# Side-chain replacements in an antibody Fv directed at HypA

The surface covered by this antibody Fv lay mainly along one helix of the hydrogenase maturation nickel metallochaperone HypA from Butyricicoccus, and extended to the protein's N-terminal region. All structures and binding outcomes described here were predicted by a computational model, and none was measured.

Target sequence: MHEGAVCREILLIAERAAQQHGIRDITGITLAVGAQSCVNPAQLQFFFEIAKQGTQASHAVLTIEQDDTITGARQEFVRGIEGD

Starting Fv: VH: EVQLQESGPSLVKPSQTLSLTCSVTGDSVTSGARSWIRKFPGNKLEYMGYITSLGLSDYHPSLKSRISITRDTSKNQYYLQLNSVTTEDTATYYCASAGLDVWGAGTTVTVSS VL: DIVLTQSPATLSVTPGDSVSLSCRASQSIGKDLHWYQQKSHESPRLLIKYASQLESGIPSRFSGSGSGTDFTLSINSVETEDFGMYFCQQDDEVPLTFGGGTKLEIK

A model of the two together, with the target as the first chain:
């Protein structure tokens, strides 16, 4: 599992969503993870806190929510963002 | 400006617990992940583990059975506890910020009888 | 664990020489490779992040390149203050690992 690559994908999705909603400073990102995800929450939080530096999400808190209703190959989804 | 400073004993006896403190100034200890790294004699660096901004810790697999990283937000400090030390734990210990861009000055710990 | 292999172990140069230091990863890590300088009795200093991004305050004679498994730190016209240890470090996956280092020393 390349946690660094996962975090860069999360940030890319969040930045696109922020652009679409006129958000300049992302303060929160919610990630939903399924039961088949190999994501470890502590590891993903750690990598996110590294990767967010110097981005629009540099002050963002990543919230990771378990969602056992997720099926299929994709097991991680950006569910929402918060910001100004 | 963010500053990190390690403190603790410079000499620990084998089988004892090594306890170190990192004091954070210029930033909250909860504003990002905080790391512990050590440098052995011979210039080998080992990433020991971290505590995230949300208080979640994880550790290098070789240390998992005897390491703990915790924090005290009211003191703006985080801690390393390494149990059952041997002479092989003799190293310079560093605390560092999430991206390993800000490091403390380091503290040398010798494990010797 | 991702092993980072640095070469050469020691590089002896005269001030004014241009040099390249190698770091090779045991598997692809994309651009998740960072370079540090450590002088005697000092803590490590971040030079380059994400293979090629120069950290603020680092002289422009330092540059980095590479992706995947092969990475290079270049110093154009070495100055006397540049002598010391250089380490690469990856954060593509846990555990985070460092290379064994290259000692840059005066010839």
């Amino acid at each position: 599992m390349h946690e660094g690559a996962v975090c860069r994908e999360i940030l890319l999705i969040a930045e696109r969503a922020a652009q679409q909603h006129g958000i300049r400073d992302i303060t929160g990102i919610t990630l939903a993870v399924g039961a088949q995800s190999c994501v470890n929450p502590a590891q993903l939080q750690f990598f996110f806190e590294i990767a967010k530096q110097g981005t629009q999400a540099s002050h963002a808190v990543l919230t990771i929510e378990q969602d056992d209703t997720i099926t299929g190959a994709r097991q991680e989804f950006v569910r929402g963002i918060e910001g100004d | 400006e963010v500053q990190l400073q390690e403190s603790g004993p410079s000499l620990v006896k084998p089988s004892q617990t090594l306890s170190l403190t990192c004091s954070v100034t210029g930033d909250s200890v909860t504003s990002g992940a905080r790391s512990w790294i050590r440098k052995f004699p011979g210039n080998k660096l080992e990433y020991m583990g971290y505590i995230t901004s949300l208080g979640l810790s994880d550790y290098h697999p070789s240390l998992k059975s005897r390491i703990s990283i915790t924090r005290d937000t009211s003191k703006n400090q985080y801690y390393l506890q390494l149990n059952s030390v041997t002479t092989e734990d003799t190293a310079t210990y560093y605390c560092a910020s999430a991206g390993l861009d800000v490091w403390g000055a380091g503290t040398t710990v010798t494990v010797s009888s | 664990d991702i092993v980072l292999t640095q070469s050469p172990a020691t590089l002896s140069v005269t001030p004014g020489d241009s040099v390249s230091l190698s770091c090779r990863a045991s598997q692809s890590i994309g651009k998740d490779l960072h370079w540090y300088q450590q002088k005697s009795h000092e803590s490590p200093r971040l030079l380059i992040k994400y293979a090629s991004q120069l950290e603020s305050g680092i002289p422009s004679r330092f540059s980095g390149s590479g992706s995947g498994t092969d990475f290079t730190l270049s110093i154009n016209s070495v100055e006397t203050e540049d002598f010391g240890m250089y380490f690469c470090q990856q954060d593509d996956e846990v555990p985070l690992t460092f290379g064994g280092g290259t000692k840059l020393e005066i010839k």

Residues are numbered sequentially along each chain, without an antibody numbering scheme. Initially, the heavy chain met target A42, Q43, Q45, F46 and E49. The light chain shared target Q43 and F46, covered F47, and reached H2, E3, G4 and R8.

## 1. Heavy-chain Y50->R + T52->Y

In CDR-H2, Y50 hydrogen-bonded to the backbone of target A42 and Q43 and rested against A42 and F46, while T52 contacted target Q45 and F46. The variant ranked far lower than the starting design. The model could not place it reliably, perhaps because a long cation and an added ring were hard to accommodate against the helix.

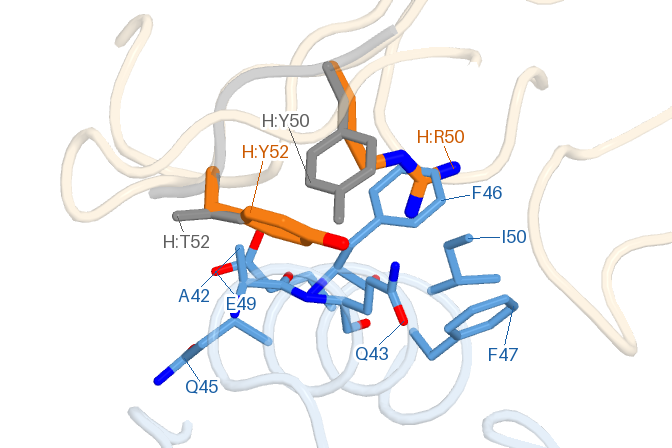
Heavy-chain Y50->R + T52->Y is laid onto the earlier pose near target A42, Q45 and F46, with old side chains gray, new ones orange and target residues blue. In every panel, a dashed line is a polar contact in that particular model; the text counts only contacts that most of the models share.

## 2. Light-chain D91->S + L96->F

In CDR-L3, D91 only grazed target G4, F47 and I50, whereas L96 lay against F46 and F47. Predicted affinity was higher, and this became the best design so far.

F96 additionally reached target I50, while S91 brushed F47. Heavy-chain A98 gained contact with target F46 and I50, and light-chain V94 with F46, although light-chain D92 lost its packing against target H2 and its backbone bonds to E3 and G4. The ring probably filled the hydrophobic patch better, but removing the aspartate may also have contributed.

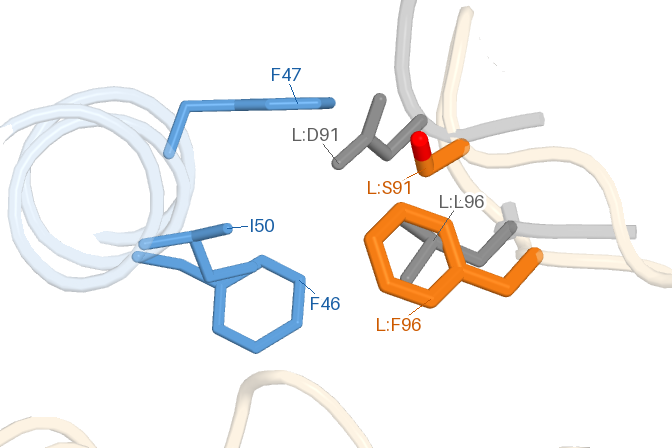
Light-chain D91->S + L96->F is shown with target F46, F47 and I50.

## 3. Light-chain D92->F

D92, also in CDR-L3, hydrogen-bonded to target H2. Its replacement was predicted to boost binding and was carried forward. F92 lay against that histidine and hydrogen-bonded to it through its own backbone, suggesting that a ring could add contact surface while a polar link was preserved.

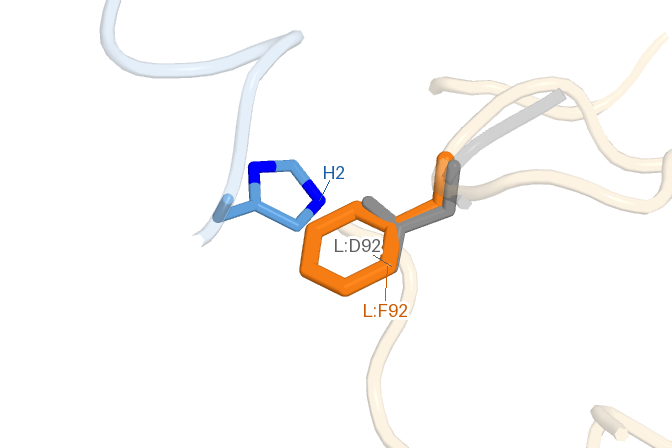
Light-chain D92->F is shown beside target H2.

## 4. Heavy-chain T52->H + L54->H

Both CDR-H2 residues contacted target Q45, and T52 also met F46. By the model, this variant was much less likely to bind than the best design so far. No dependable pose emerged. An imidazole may have been too bulky at position 52, although the two replacements were not separated.

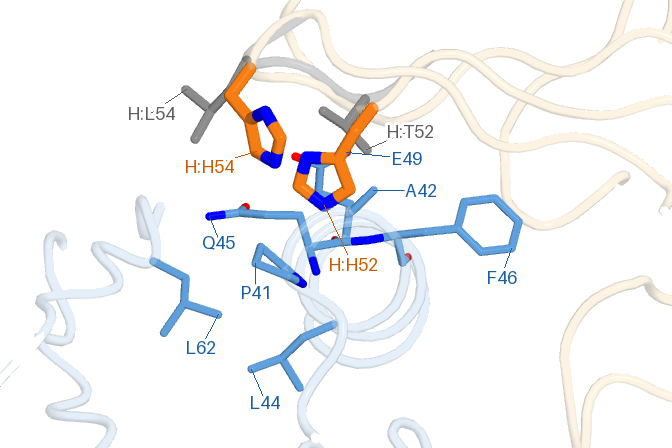
Heavy-chain T52->H + L54->H is superimposed on the earlier pose near target Q45, F46 and E49.

## 5. Heavy-chain T52->S + S57->T

T52 sat against target Q45 and F46, and S57, further along CDR-H2, skimmed A42. Predicted affinity was much lower. S52 lost target F46 and kept only marginal contact with Q45, while T57 remained peripheral. The threonine methyl group, which serine lacks, probably supplied useful packing at position 52.

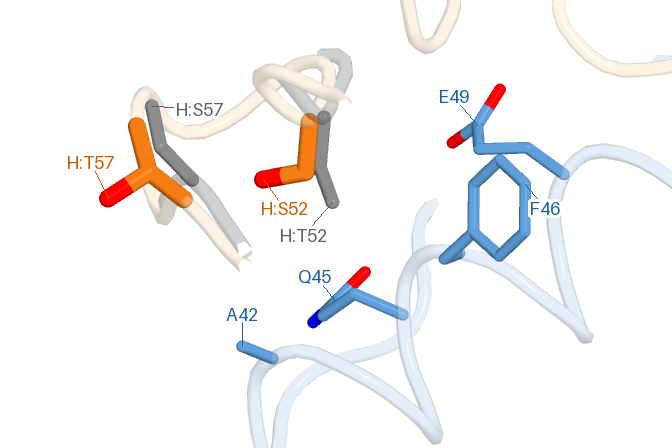
Heavy-chain T52->S + S57->T appears with target A42, Q45, F46 and E49.

## 6. Heavy-chain D58->F + light-chain D32->Y

D58 in CDR-H2 hydrogen-bonded to target Q43, and D32 in CDR-L1 formed a salt bridge with target R8. Together the replacements were predicted to diminish binding sharply, and the arrangement of the complex was uncertain. Losing either polar interaction, or adding aromatic bulk at either site, could have been responsible.

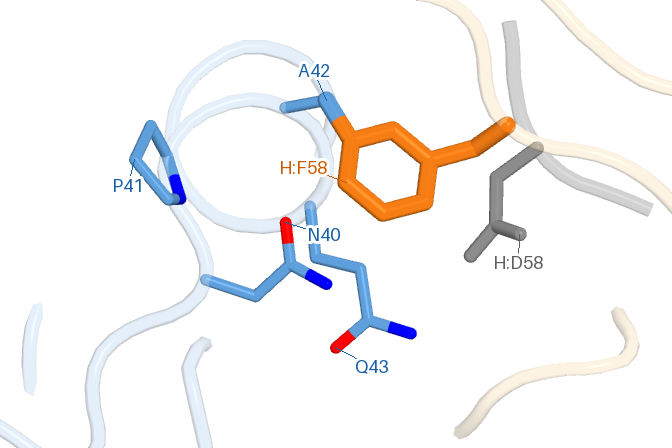
Heavy-chain D58->F is shown near target N40, P41, A42 and Q43.

## 7. Light-chain V94->S

V94 in CDR-L3 nestled against target Q43, F46 and F47. The serine variant ranked lower.

S94 kept target Q43 and F47 and made a backbone hydrogen bond to E3, but lost F46. The backbone bond of light-chain F92 moved from target H2 to G4, light-chain E93 bonded to H2, and heavy-chain Y47 met F46. These gains apparently did not compensate for losing valine's nonpolar surface beside the target phenylalanines.

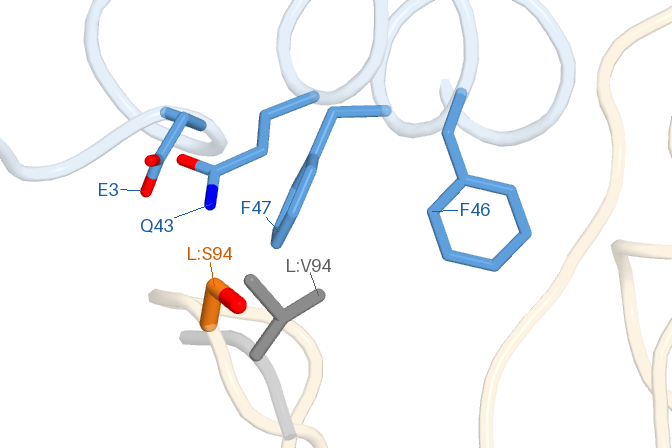
Light-chain V94->S is drawn with target E3, Q43, F46 and F47.

## 8. Light-chain F96->Y

F96 contacted target F46, F47 and I50. With tyrosine, the Fv was less likely to bind, by the model. Y96 retained the target phenylalanines but no longer reached I50, possibly because its hydroxyl suited the nonpolar surroundings poorly and shifted the ring.

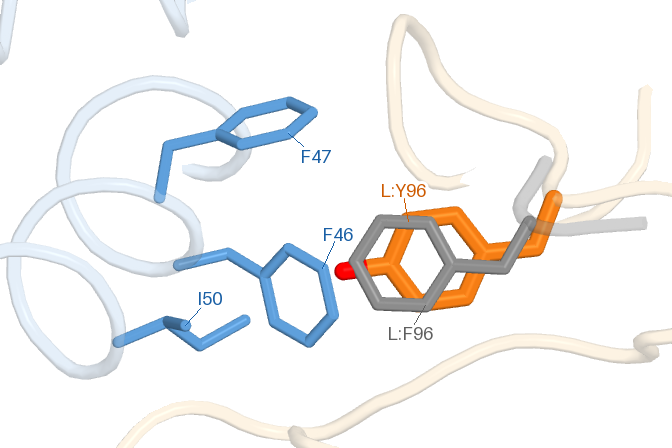
Light-chain F96->Y appears beside target F46, F47 and I50.

## 9. Light-chain V94->L

This replacement lengthened the side chain touching target Q43, F46 and F47. Predicted affinity was lower. L94 met the same residues, but the hydrogen bond between heavy-chain D58 and target Q43 disappeared, suggesting that the extra bulk disturbed this neighbouring pair.

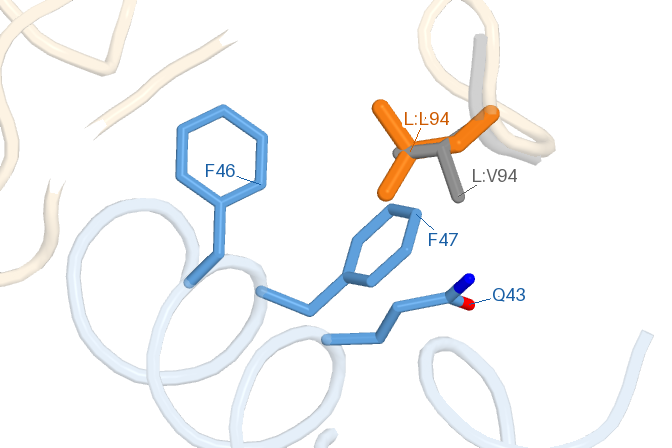
Light-chain V94->L is shown with target Q43, F46 and F47.

## 10. Light-chain F96->W

A larger aromatic group replaced the ring lying against target F46, F47 and I50. The variant ranked far lower. W96 kept target F46 and I50 but lost F47, so the indole probably could not settle into the space that fitted a phenyl ring.

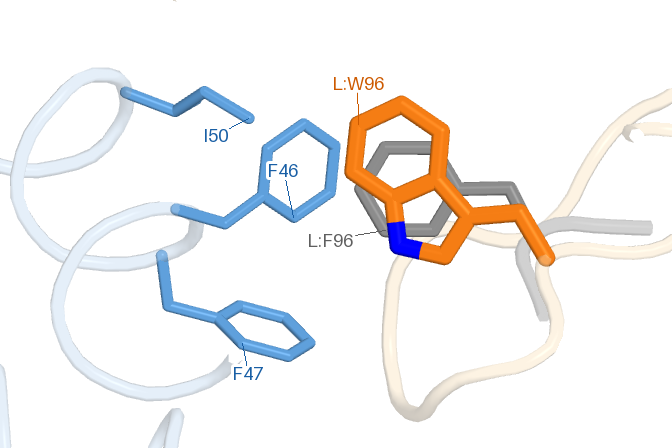
Light-chain F96->W is drawn against target F46, F47 and I50.

## 11. Heavy-chain A33->V

A33 in CDR-H1 touched target F46 and hydrogen-bonded through its backbone to E49. Valine was predicted to diminish binding greatly.

V33 preserved both interactions and added packing against target E49, while heavy-chain Y47 gained F46. However, heavy-chain A98 lost target I50. The branched side chain may have nudged the helix out of position, though the contacts did not readily explain so large an effect.

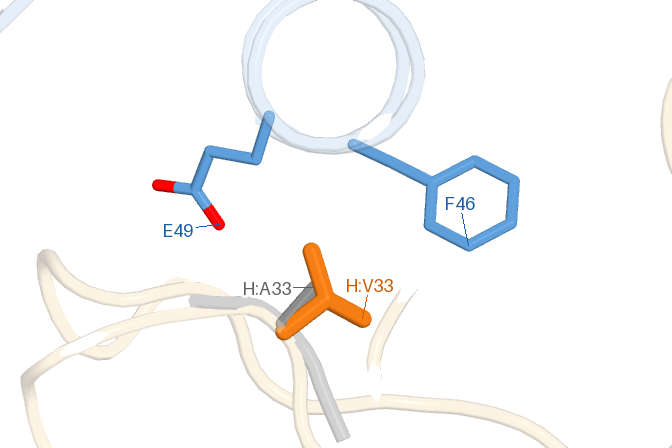
Heavy-chain A33->V is shown next to target F46 and E49.

## 12. Heavy-chain Y50->F + T52->D

Y50 bonded to the backbone of target A42 and Q43 and touched A42 and F46, while T52 met Q45 and F46. By the model, the variant was far less likely to bind.

F50 lost the hydrogen bonds but lay against target A42, Q43 and F46, and D52 retained only Q45. Light-chain E93 also replaced F92 as the hydrogen-bond partner of target H2. A plausible cost was the carboxylate at position 52, which gave up contact with target F46 and brought negative charge near E49.

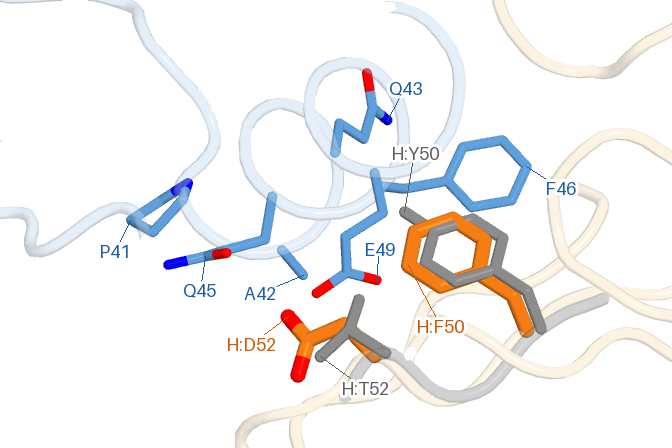
Heavy-chain Y50->F + T52->D appears with target A42, Q43, Q45, F46 and E49.

## 13. Heavy-chain T52->S + L54->V

T52 and L54 both rested on target Q45, with T52 also reaching F46. Shortening them gave a lower predicted affinity. V54 maintained its contact, whereas S52 merely brushed target Q45 and E49. This again pointed to the threonine methyl group, although serine was never tested alone.

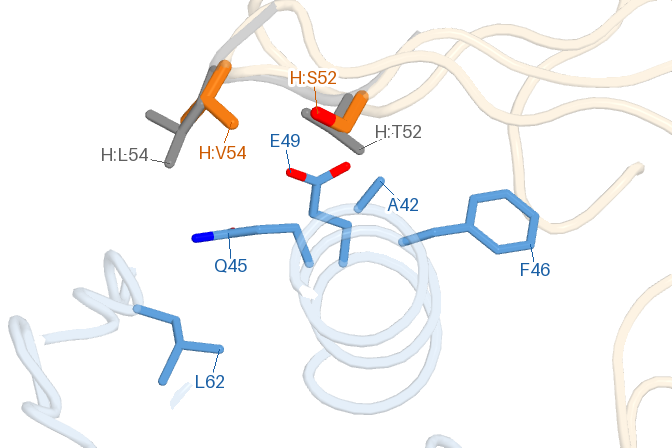
Heavy-chain T52->S + L54->V is shown near target Q45, F46, E49 and L62.

## 14. Heavy-chain L54->M + light-chain F96->L

L54 contacted target Q45, and F96 spanned F46, F47 and I50. The variant ranked far below the best design so far.

M54 kept target Q45, but the restored L96 fell short of I50. Heavy-chain A98 also lost target I50 and light-chain V94 lost F46, while heavy-chain Y47 and T52 gained F46 and A42, respectively. This reversal of much of the packing acquired in variant 2 supported a role for F96, without excluding a cost from methionine.

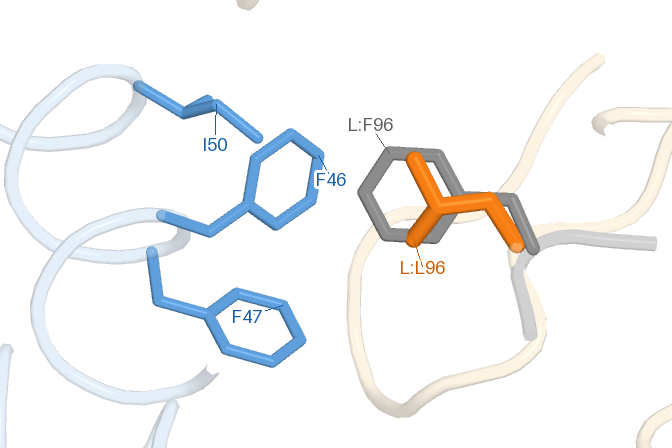
Light-chain F96->L is drawn with target F46, F47 and I50.

## 15. Heavy-chain G32->D + S57->T

G32 in CDR-H1 and S57 made only glancing contact with target E49 and A42, respectively. Predicted affinity was essentially unchanged, and the replacements were not retained.

Heavy-chain D32 sat near the like-charged target E49, and T57 still skimmed A42. Heavy-chain Y47 gained target F46, while light-chain F92 lost its backbone bond to H2. Both replaced positions may have been peripheral enough to tolerate change, further implicating T52->S in variant 5.

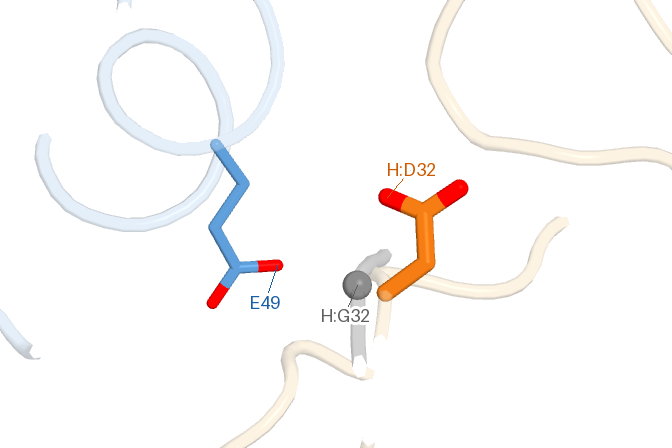
Heavy-chain G32->D is shown beside target E49.

## 16. Heavy-chain Y50->F + S53->G

Y50 touched target A42 and F46 and bonded to the backbone of A42 and Q43. S53, in the same loop, hydrogen-bonded to target E49 through both side chain and backbone. The pair was predicted to boost binding and was kept.

F50 lay against target A42, Q43 and F46, G53 preserved the backbone bond to E49, and heavy-chain L54 lost contact with Q45. Both hydroxyls thus seemed dispensable, and glycine may have let the loop settle differently, but neither replacement could be credited alone. The result also suggested that T52->D had been the main liability in variant 12.

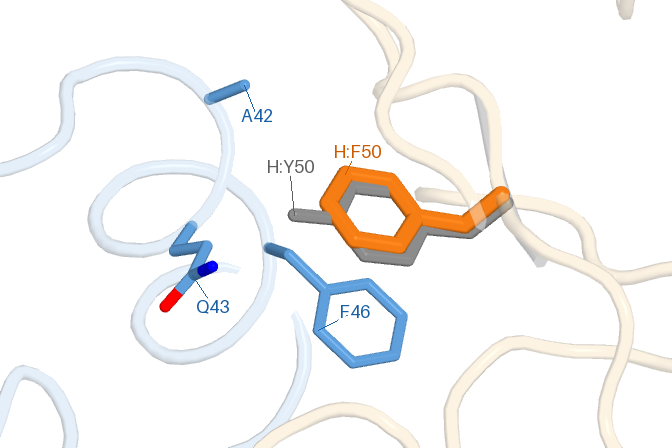
Heavy-chain Y50->F appears with target A42, Q43 and F46.

## Final design and target preferences

Variant 16 was the best overall and ranked far higher than the starting design, with a confidently predicted interface. It carried heavy-chain Y50->F + S53->G and light-chain D91->S + D92->F + L96->F.

Final Fv: VH: EVQLQESGPSLVKPSQTLSLTCSVTGDSVTSGARSWIRKFPGNKLEYMGFITGLGLSDYHPSLKSRISITRDTSKNQYYLQLNSVTTEDTATYYCASAGLDVWGAGTTVTVSS VL: DIVLTQSPATLSVTPGDSVSLSCRASQSIGKDLHWYQQKSHESPRLLIKYASQLESGIPSRFSGSGSGTDFTLSINSVETEDFGMYFCQQSFEVPFTFGGGTKLEIK

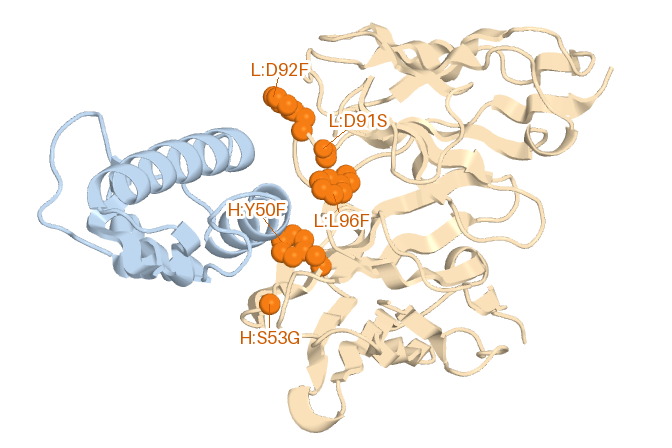
The final complex is shown with the target in pale blue, the binder in pale orange and the side chains that differ from the start as orange spheres.

The predictions favored closely fitted, largely nonpolar side chains around target F46, F47 and I50. These were phenylalanine at light-chain 96 and heavy-chain 50, valine at light-chain 94, threonine at heavy-chain 52 and alanine at heavy-chain 33, supported by the unvaried heavy-chain A98.

Around this core, the favored design placed light-chain F92 against target H2, and heavy-chain L54 and L56 against target V61 and P41/A42, respectively. It held target E49 through the backbones of heavy-chain A33 and G53. Heavy-chain D58 paired with target Q43 and light-chain D32 with R8, although these aspartates were only tested together.

The predictions argued against enlarging heavy-chain A33, making light-chain V94 or F96 larger or more polar, and exchanging both aspartates for aromatics. Every variant that replaced heavy-chain T52 also ranked lower, though each carried a second replacement. Overall, the model favored side chains of matching size and shape over additional hydrophobic bulk.